# Editing an antibody against a HicB antitoxin

Our starting design is an antibody Fv, a pair of heavy-chain and light-chain variable domains, with no reliably predicted way of sitting on its target. That target is a HicB family antitoxin from a type II toxin-antitoxin system in Legionellaceae, possibly just one domain of it. Every structure and binding outcome here comes from a model, and none has been measured.

Target: MNPMKLTAVIEQDEFGFSAYIEQISGINTQGDDLNEVRDNLKEALSIIADIKGIHDYKITKEVIIDKSSSIHQTSRES

Starting design: VH: EVQLVESGGGLVQPGGSLRLSCAASGYIFLLHDMNWVRQAPGKGLEWVGRIRPSKGNTQYSGKFKGRFTISADTSKNTAYLQMNSLRAEDTAVYYCARGPQGHPGELDVWGQGTLVTVSS VL: DIQMTQSPSSLSASVGDRVTITCRSSQSLSKGGRNNYLEWYQQKPGKAPKLLIYKASILQSGVPSRFSGSGSGTDFTLTISSLQPEDFATYYCFQSKKEPATFGQGTKVEIK

This is the structural model for those sequences.
Amino acid sequence: MNPMKLTAVIEQDEFGFSAYIEQISGINTQGDDLNEVRDNLKEALSIIADIKGIHDYKITKEVIIDKSSSIHQTSRES
Amino acid sequence: EVQLVESGGGLVQPGGSLRLSCAASGYIFLLHDMNWVRQAPGKGLEWVGRIRPSKGNTQYSGKFKGRFTISADTSKNTAYLQMNSLRAEDTAVYYCARGPQGHPGELDVWGQGTLVTVSS
Amino acid sequence: DIQMTQSPSSLSASVGDRVTITCRSSQSLSKGGRNNYLEWYQQKPGKAPKLLIYKASILQSGVPSRFSGSGSGTDFTLTISSLQPEDFATYYCFQSKKEPATFGQGTKVEIK
């Protein structure tokens, strides 16, 4: 049985980084740099995956999007 | 809707102990930090500390070192403030407030507060 | 610890006035390039504080656009462009760059 393959989507603007998992809803994280947002995304993913009963998964792709003019993306709190 | 409800405040004598609770609902408890902030009557706001429920780690203002302990029960979506060796200057309204994981700020939801009175 | 000093301690103004409150930190609140870890909270009597602005200039969802924040480093400003009766409150700045996080002493805004 192959692990569920996940894509991390990281968005950068002038206030920092936000990230989500394309295939799993409810995961939205933020950070001041790439390492921080990656760490927060992994933690949020483990929590949401546990809640949703997803036990066999792997982030296999990372997409980084520069949205420097989009301030609304950093207001966070879904 | 997101709600935080504090409880456990009351009258306590100097040197006593009190445990405050902060019951959270309407959001995924493990994805946010919980902060405690207090306000003495007629005074300003003072950050007490925070807990990251997903990892259990805490941070405190040094003013409360060794006397106050923050904990969480993730099965009950509840954070706690254990206050020991209470002093008159600890008399305050105690608020819980949620923020993003790993950060002490951006406190977007607050409880109504619970009053702790330490009478001499 | 980072000390936060607000000015003025109190003010009175009329509805429609432009109100400016300043906050000065004892250390720079800048981190990660452009981020300044300074927040503004509004507190009405008998109520919990309400987040208005974070990262110095980002307006919290649901906060009226008459509120704005500016500044960087150690000097920050909250502006209310046209004061309304519901803006009677005490305003606090708050640094969240370094633990222990610290509030300013507050600025009481009274409506004439």

Residues are numbered sequentially along each chain. Each design is made from the best design so far and compared with it.

## Heavy-chain Arg98Phe

Does Arg98Phe favour binding or disfavour it? The model says it disfavours it. An aromatic ring replaces a positive charge at the base of CDR-H3, but neither version has a dependable pose to explain the result.

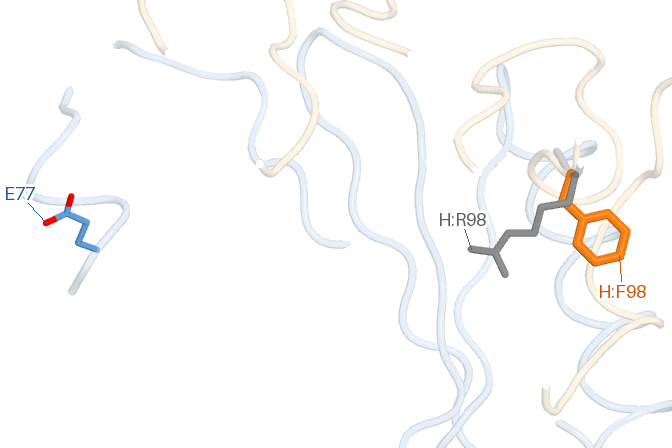
Heavy-chain Arg98Phe with target Glu77; in the close-ups, old side chains are gray, new ones orange and target residues blue. Each close-up shows one of several predicted models, with close polar atoms joined by dashes; the discussion ignores those that don't recur across predictions.

## Heavy-chain Leu31Asn

Is Leu31Asn tolerated without loss of affinity? No, predicted affinity falls. This CDR-H1 position becomes polar, and the binder's placement stays uncertain.

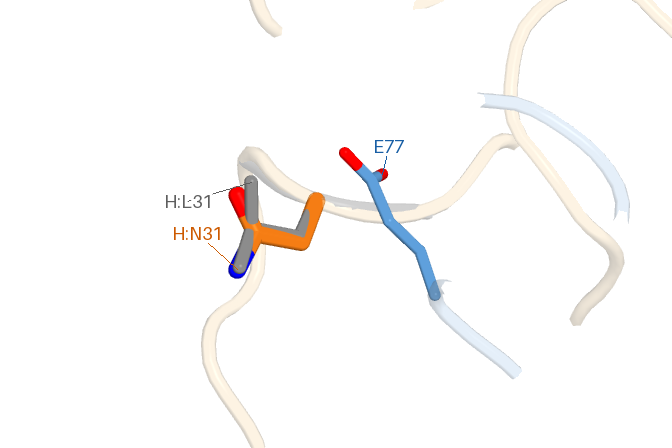
Heavy-chain Leu31Asn with target Glu77, the old binder laid onto the new pose.

## Heavy-chain Leu31Val + Asp108Leu

Does the binder attach better after Leu31Val + Asp108Leu? No, it is predicted to attach less well. The edits shorten a CDR-H1 side chain and remove a CDR-H3 charge, with no trustworthy contacts to tell their effects apart.

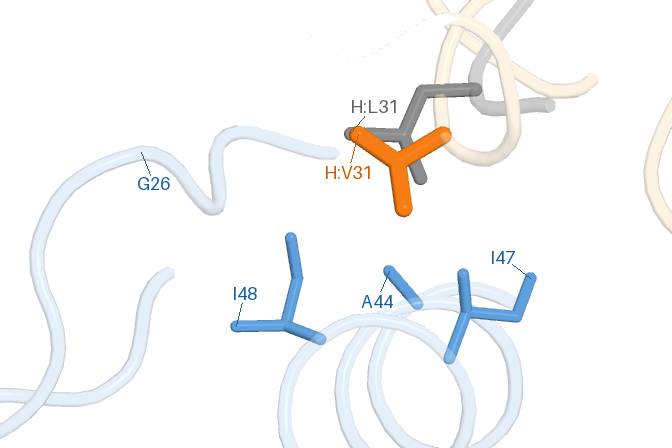
Heavy-chain Leu31Val with target Gly26, Ala44, Ile47 and Ile48.

## Heavy-chain Leu31Ile + light-chain Ser57Ile

Does this pair of isoleucines favour binding? It disfavours it, according to the model. One reshapes a CDR-H1 side chain and the other replaces a small polar residue in CDR-L2. The pose remains unresolved, so we keep the starting design.

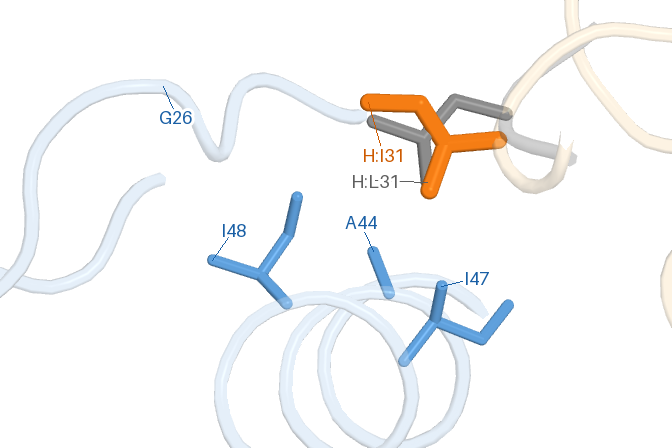
Heavy-chain Leu31Ile with target Gly26, Ala44, Ile47 and Ile48.

## Light-chain Gly32Lys

Is Gly32Lys tolerated without loss of affinity? Yes, and predicted affinity even improves. The binder now has a credible pose, with the new CDR-L1 lysine lying against target Asp32 and Asp33 and forming a salt bridge to Asp33. A positive charge beside this acidic pair plausibly helps anchor the loop. We carry the edit forward.

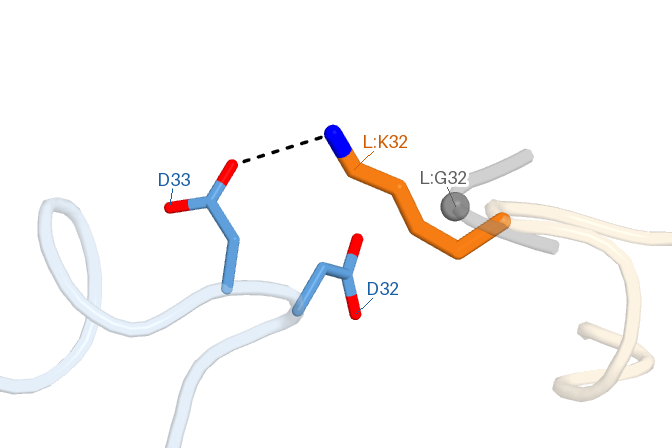
Light-chain Gly32Lys with target Asp32 and Asp33.

## Heavy-chain Arg52Gln + Ser54Val

Does the binder attach better after Arg52Gln + Ser54Val? No, the model has it attaching far less well. In CDR-H2, Arg52 had a hydrogen bond to target Asn40 and a salt bridge to Glu43, while Ser54 also hydrogen-bonded to Glu43. Glutamine lacks the charge and valine the hydroxyl, which may be why the pose becomes unreliable.

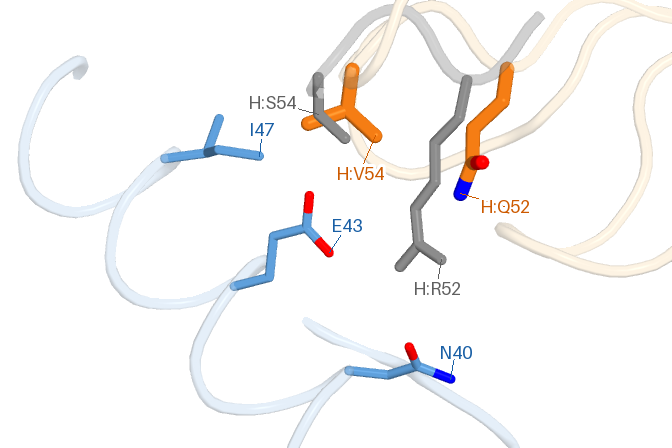
Heavy-chain Arg52Gln + Ser54Val with target Asn40, Glu43 and Ile47.

## Light-chain Arg34Ile + Tyr37Lys

Does Arg34Ile + Tyr37Lys favour binding or disfavour it? The prediction is that it favours it. In CDR-L1, Ile34 rests against target Glu14 as the arginine did, while Lys37 replaces tyrosine's hydrogen bond to target Asp32 with a salt bridge. That charge pairing is a plausible cause, though the edits arrive together. Both are kept.

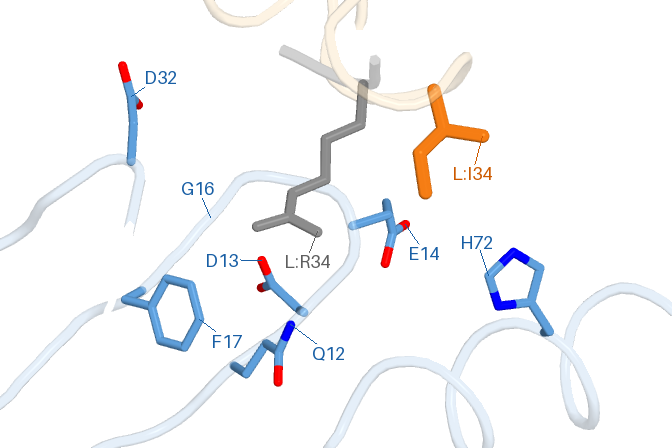
Light-chain Arg34Ile with nearby target residues, including Asp13, Glu14 and Asp32.

## Heavy-chain Leu30Ile + light-chain Ile34Phe

Are Leu30Ile and Ile34Phe tolerated together? No, predicted affinity drops sharply. Heavy-chain Leu30 had been touching target Ile47, and light-chain Ile34 target Glu14. With different branching at one site and a bulky ring at the other, the model no longer places the binder with confidence. Either edit could be responsible.

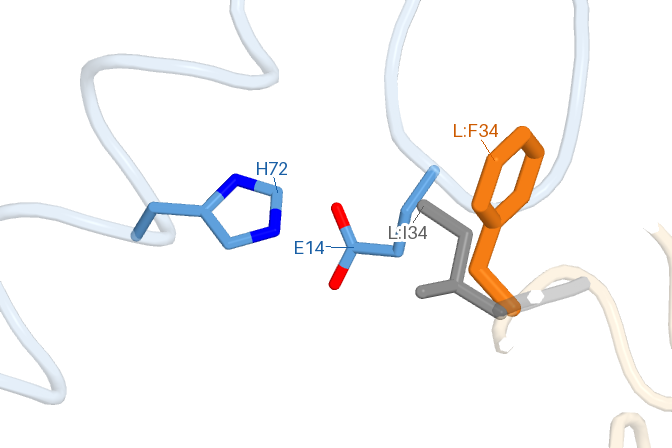
Light-chain Ile34Phe with target Glu14 and His72, the variant laid onto the earlier design's pose.

## Light-chain Ile34His

Does the binder attach better after Ile34His? Yes, it is predicted to. Isoleucine only leaned on target Glu14, whereas histidine touches both Glu14 and Phe15, and its backbone hydrogen-bonds to the backbone of Glu14. A polar residue without branching next to the backbone may let the two loops draw closer. His34 joins the best design so far.

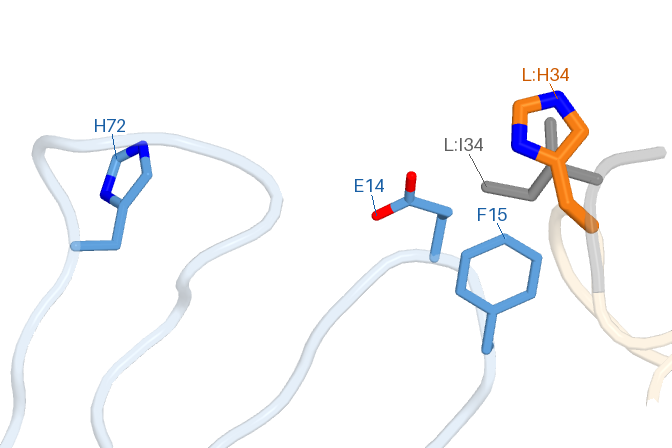
Light-chain Ile34His with target Glu14, Phe15 and His72.

## Heavy-chain Gln101Thr + light-chain His34Ile

Does Gln101Thr + His34Ile favour binding or disfavour it? In the model, it disfavours it. Gln101 in CDR-H3 grazed target Thr29, Asn40 and Glu43, and threonine only brushes Asn40. Light-chain Ile34 gives up the backbone bond and the Phe15 contact, in keeping with the previous comparison.

Other links go too: heavy-chain Lys55's salt bridge to target Glu43, and the hydrogen bonds from heavy-chain His103 to Glu36 and light-chain Lys55 to the Phe15 backbone.

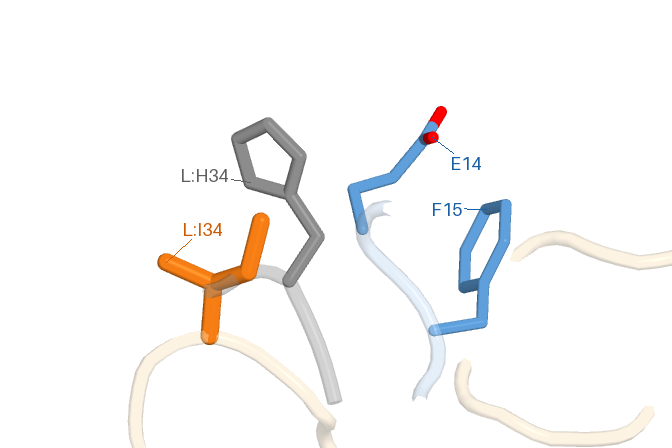
Light-chain His34Ile with target Glu14 and Phe15.

## Heavy-chain Leu31Tyr + light-chain Lys37Ile

Is Leu31Tyr + Lys37Ile tolerated without loss of affinity? No, the computed loss is large. Heavy-chain Leu31 had nestled against Ala44, Ile47 and Ile48 on a target helix, where tyrosine may be too big. Light-chain Ile37 cannot keep the salt bridge to target Asp32. Both contact sites change at once, and no convincing pose remains.

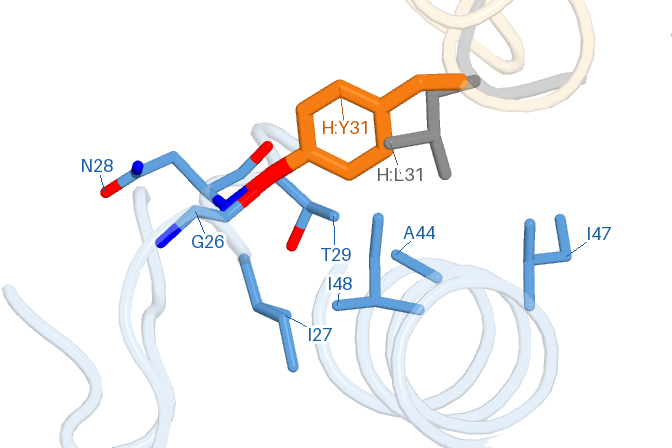
Heavy-chain Leu31Tyr with nearby target residues, including Ala44, Ile47 and Ile48.

## Heavy-chain Leu30Tyr

Does the binder attach better after Leu30Tyr? No, it is predicted to attach much less well. Leucine made a hydrophobic contact with target Ile47, and this edit alone leaves the pose uncertain. The site seems sensitive to shape, which would also fit the earlier design containing Ile30.

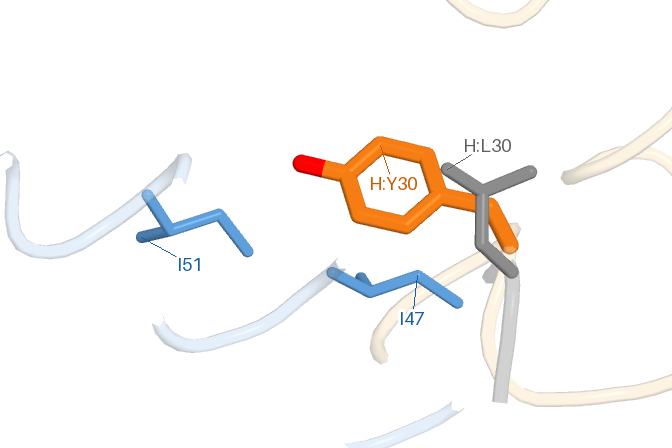
Heavy-chain Leu30Tyr with target Ile47 and Ile51.

## Heavy-chain Gln101Met + Gly102Asp

Does Gln101Met + Gly102Asp favour binding or disfavour it? It favours it in the prediction. Where glutamine only skimmed the target, the flexible, nonpolar methionine settles against Asn40 and Glu43. Gly102 had no stable contact, and Asp102 puts a negative charge near target Glu36, which would normally repel. Better packing may outweigh that cost, but neither edit is tested alone. Both go forward.

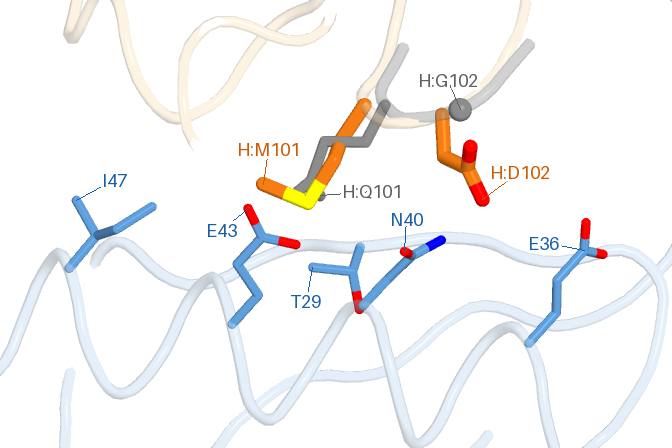
Heavy-chain Gln101Met + Gly102Asp with target Thr29, Glu36, Asn40, Glu43 and Ile47.

## Light-chain Asn35Tyr

Is Asn35Tyr tolerated without loss of affinity? No, modelled affinity declines. Asn35 in CDR-L1 hydrogen-bonded to target Asp32 and the backbones of Glu14 and Phe15. Tyrosine keeps the Asp32 bond and spreads over Glu14, Phe15 and Gly16, but loses both bonds to the backbone. Neighbouring His34 also loses its backbone bond and Phe15 contact, suggesting that the ring disturbs the fit between the loops.

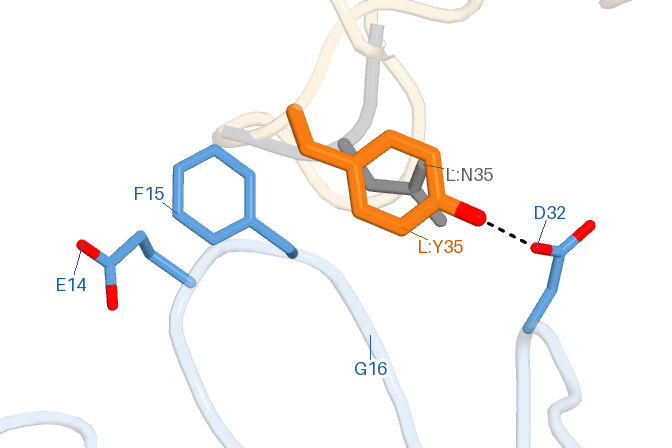
Light-chain Asn35Tyr with target Glu14, Phe15, Gly16 and Asp32.

## Light-chain Lys55Ile

Does the binder attach better after Lys55Ile? No, the model has it attaching less well. This CDR-L2 lysine lay along target Phe15 and hydrogen-bonded to its backbone and to Gln30. Isoleucine still touches Phe15 but has no side-chain donor, so the missing hydrogen bonds probably explain the decline.

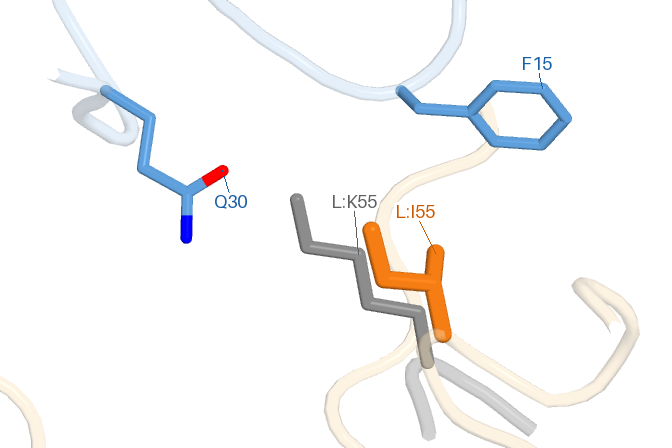
Light-chain Lys55Ile with target Phe15 and Gln30.

## Light-chain Leu29Val + His34Arg

Does Leu29Val + His34Arg favour binding or disfavour it? The model says it favours it. Position 29 in CDR-L1 has no lasting target contact either way. Arg34 keeps histidine's contacts and adds a salt bridge to target Glu14, although light-chain Asn35 loses its bond to the Phe15 backbone. The salt bridge is the likelier contributor, but valine could act indirectly. We keep both, restoring the original arginine.

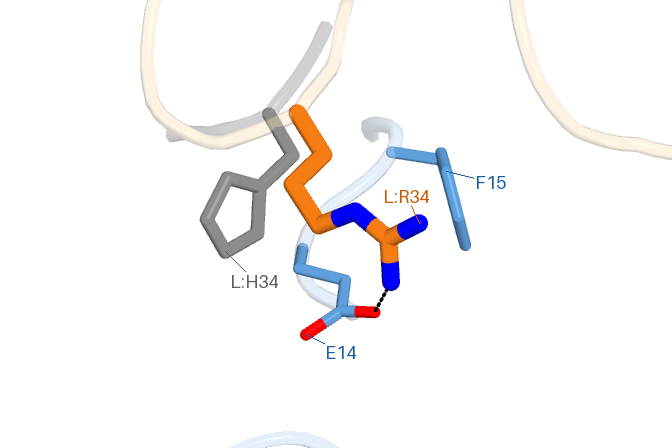
Light-chain His34Arg with target Glu14 and Phe15.

## Light-chain Arg34Lys

Is Arg34Lys tolerated without loss of affinity? Yes, with predicted affinity about unchanged. Lysine keeps the backbone bond and salt bridge to target Glu14, and still lies against Glu14 and Phe15. Either long, positive side chain appears to serve, and Arg34 stays.

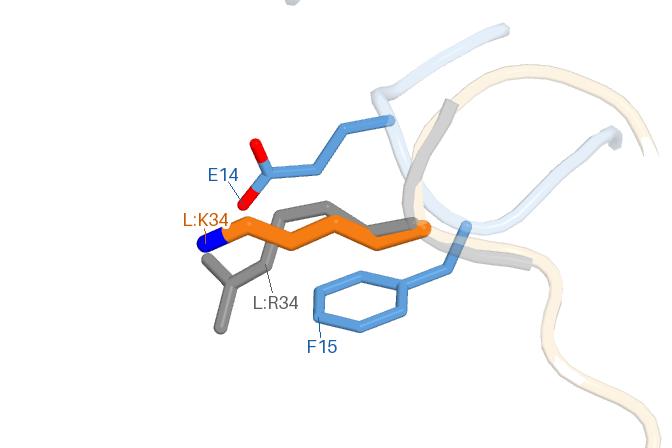
Light-chain Arg34Lys with target Glu14 and Phe15.

## Heavy-chain Asp102Gly + light-chain Lys37Tyr

Does the binder attach better after Asp102Gly + Lys37Tyr? No, predicted attachment is far weaker. Heavy-chain Gly102 removes the like charge near target Glu36, while light-chain Tyr37 trades the salt bridge to target Asp32 for a hydrogen bond and packing.

Heavy-chain Arg52 and Lys55 gain salt bridges to target Glu43, but heavy-chain Met101 leaves Asn40, and light-chain Arg34 loses its backbone bond and salt bridge to Glu14. A loosened CDR-L1 may be the cause, though a useful role for Asp102 cannot be excluded.

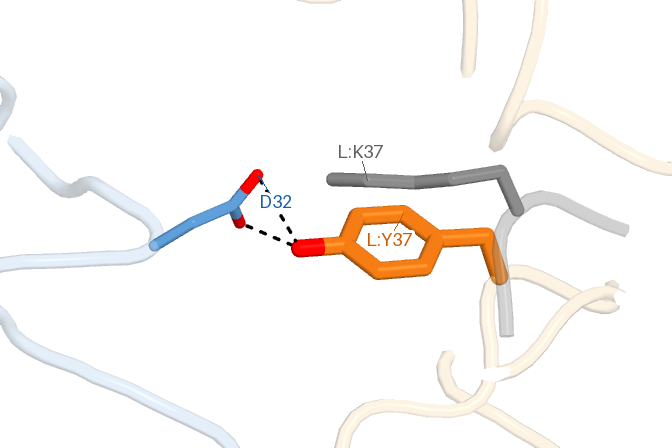
Light-chain Lys37Tyr with target Asp32.

## The resulting design

The best design overall carries heavy-chain Gln101Met + Gly102Asp and light-chain Leu29Val + Gly32Lys + Tyr37Lys. It is predicted to bind far better than the start, with a confidently modelled interface.

Final design: VH: EVQLVESGGGLVQPGGSLRLSCAASGYIFLLHDMNWVRQAPGKGLEWVGRIRPSKGNTQYSGKFKGRFTISADTSKNTAYLQMNSLRAEDTAVYYCARGPMDHPGELDVWGQGTLVTVSS VL: DIQMTQSPSSLSASVGDRVTITCRSSQSVSKKGRNNKLEWYQQKPGKAPKLLIYKASILQSGVPSRFSGSGSGTDFTLTISSLQPEDFATYYCFQSKKEPATFGQGTKVEIK

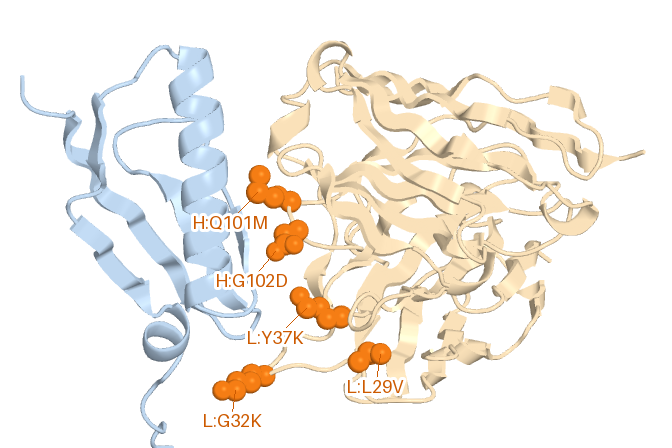
The whole final complex, with the target pale blue, the binder pale orange and side chains that differ from the start as orange spheres.

## What this target wants

At the target's acidic loops, the predictions favour positive light-chain residues: arginine or lysine at 34 for Glu14, and Lys31 and Lys37 for Asp32. Light-chain Lys32 brings the first credible pose, although it is not among the final contacts. Around target Phe15, they favour hydrogen bonding as well as packing, supplied by light-chain Asn35 and Lys55, with Ile58 adding hydrophobic contact.

Along the target helix, the predictions favour aliphatic side chains on the hydrophobic patch. Heavy-chain Leu30 and Leu31 cover Ala44, Ile47 and Ile48, and Ile28 meets Ile51. At target Asn40 and Glu43, heavy-chain Arg52 and Ser54 provide hydrogen bonds while Met101 and Lys55 provide packing. Heavy-chain Pro100 and Glu106 engage target Gln30.

The predictions argue against tyrosine at heavy-chain 30 or light-chain 35, and against isoleucine in place of light-chain Lys55. Every design that replaces heavy-chain Leu31, light-chain Lys37 or the heavy-chain Arg52 and Ser54 pair also fares worse, though most carry two edits, so those residues are best kept even where their individual contributions are uncertain.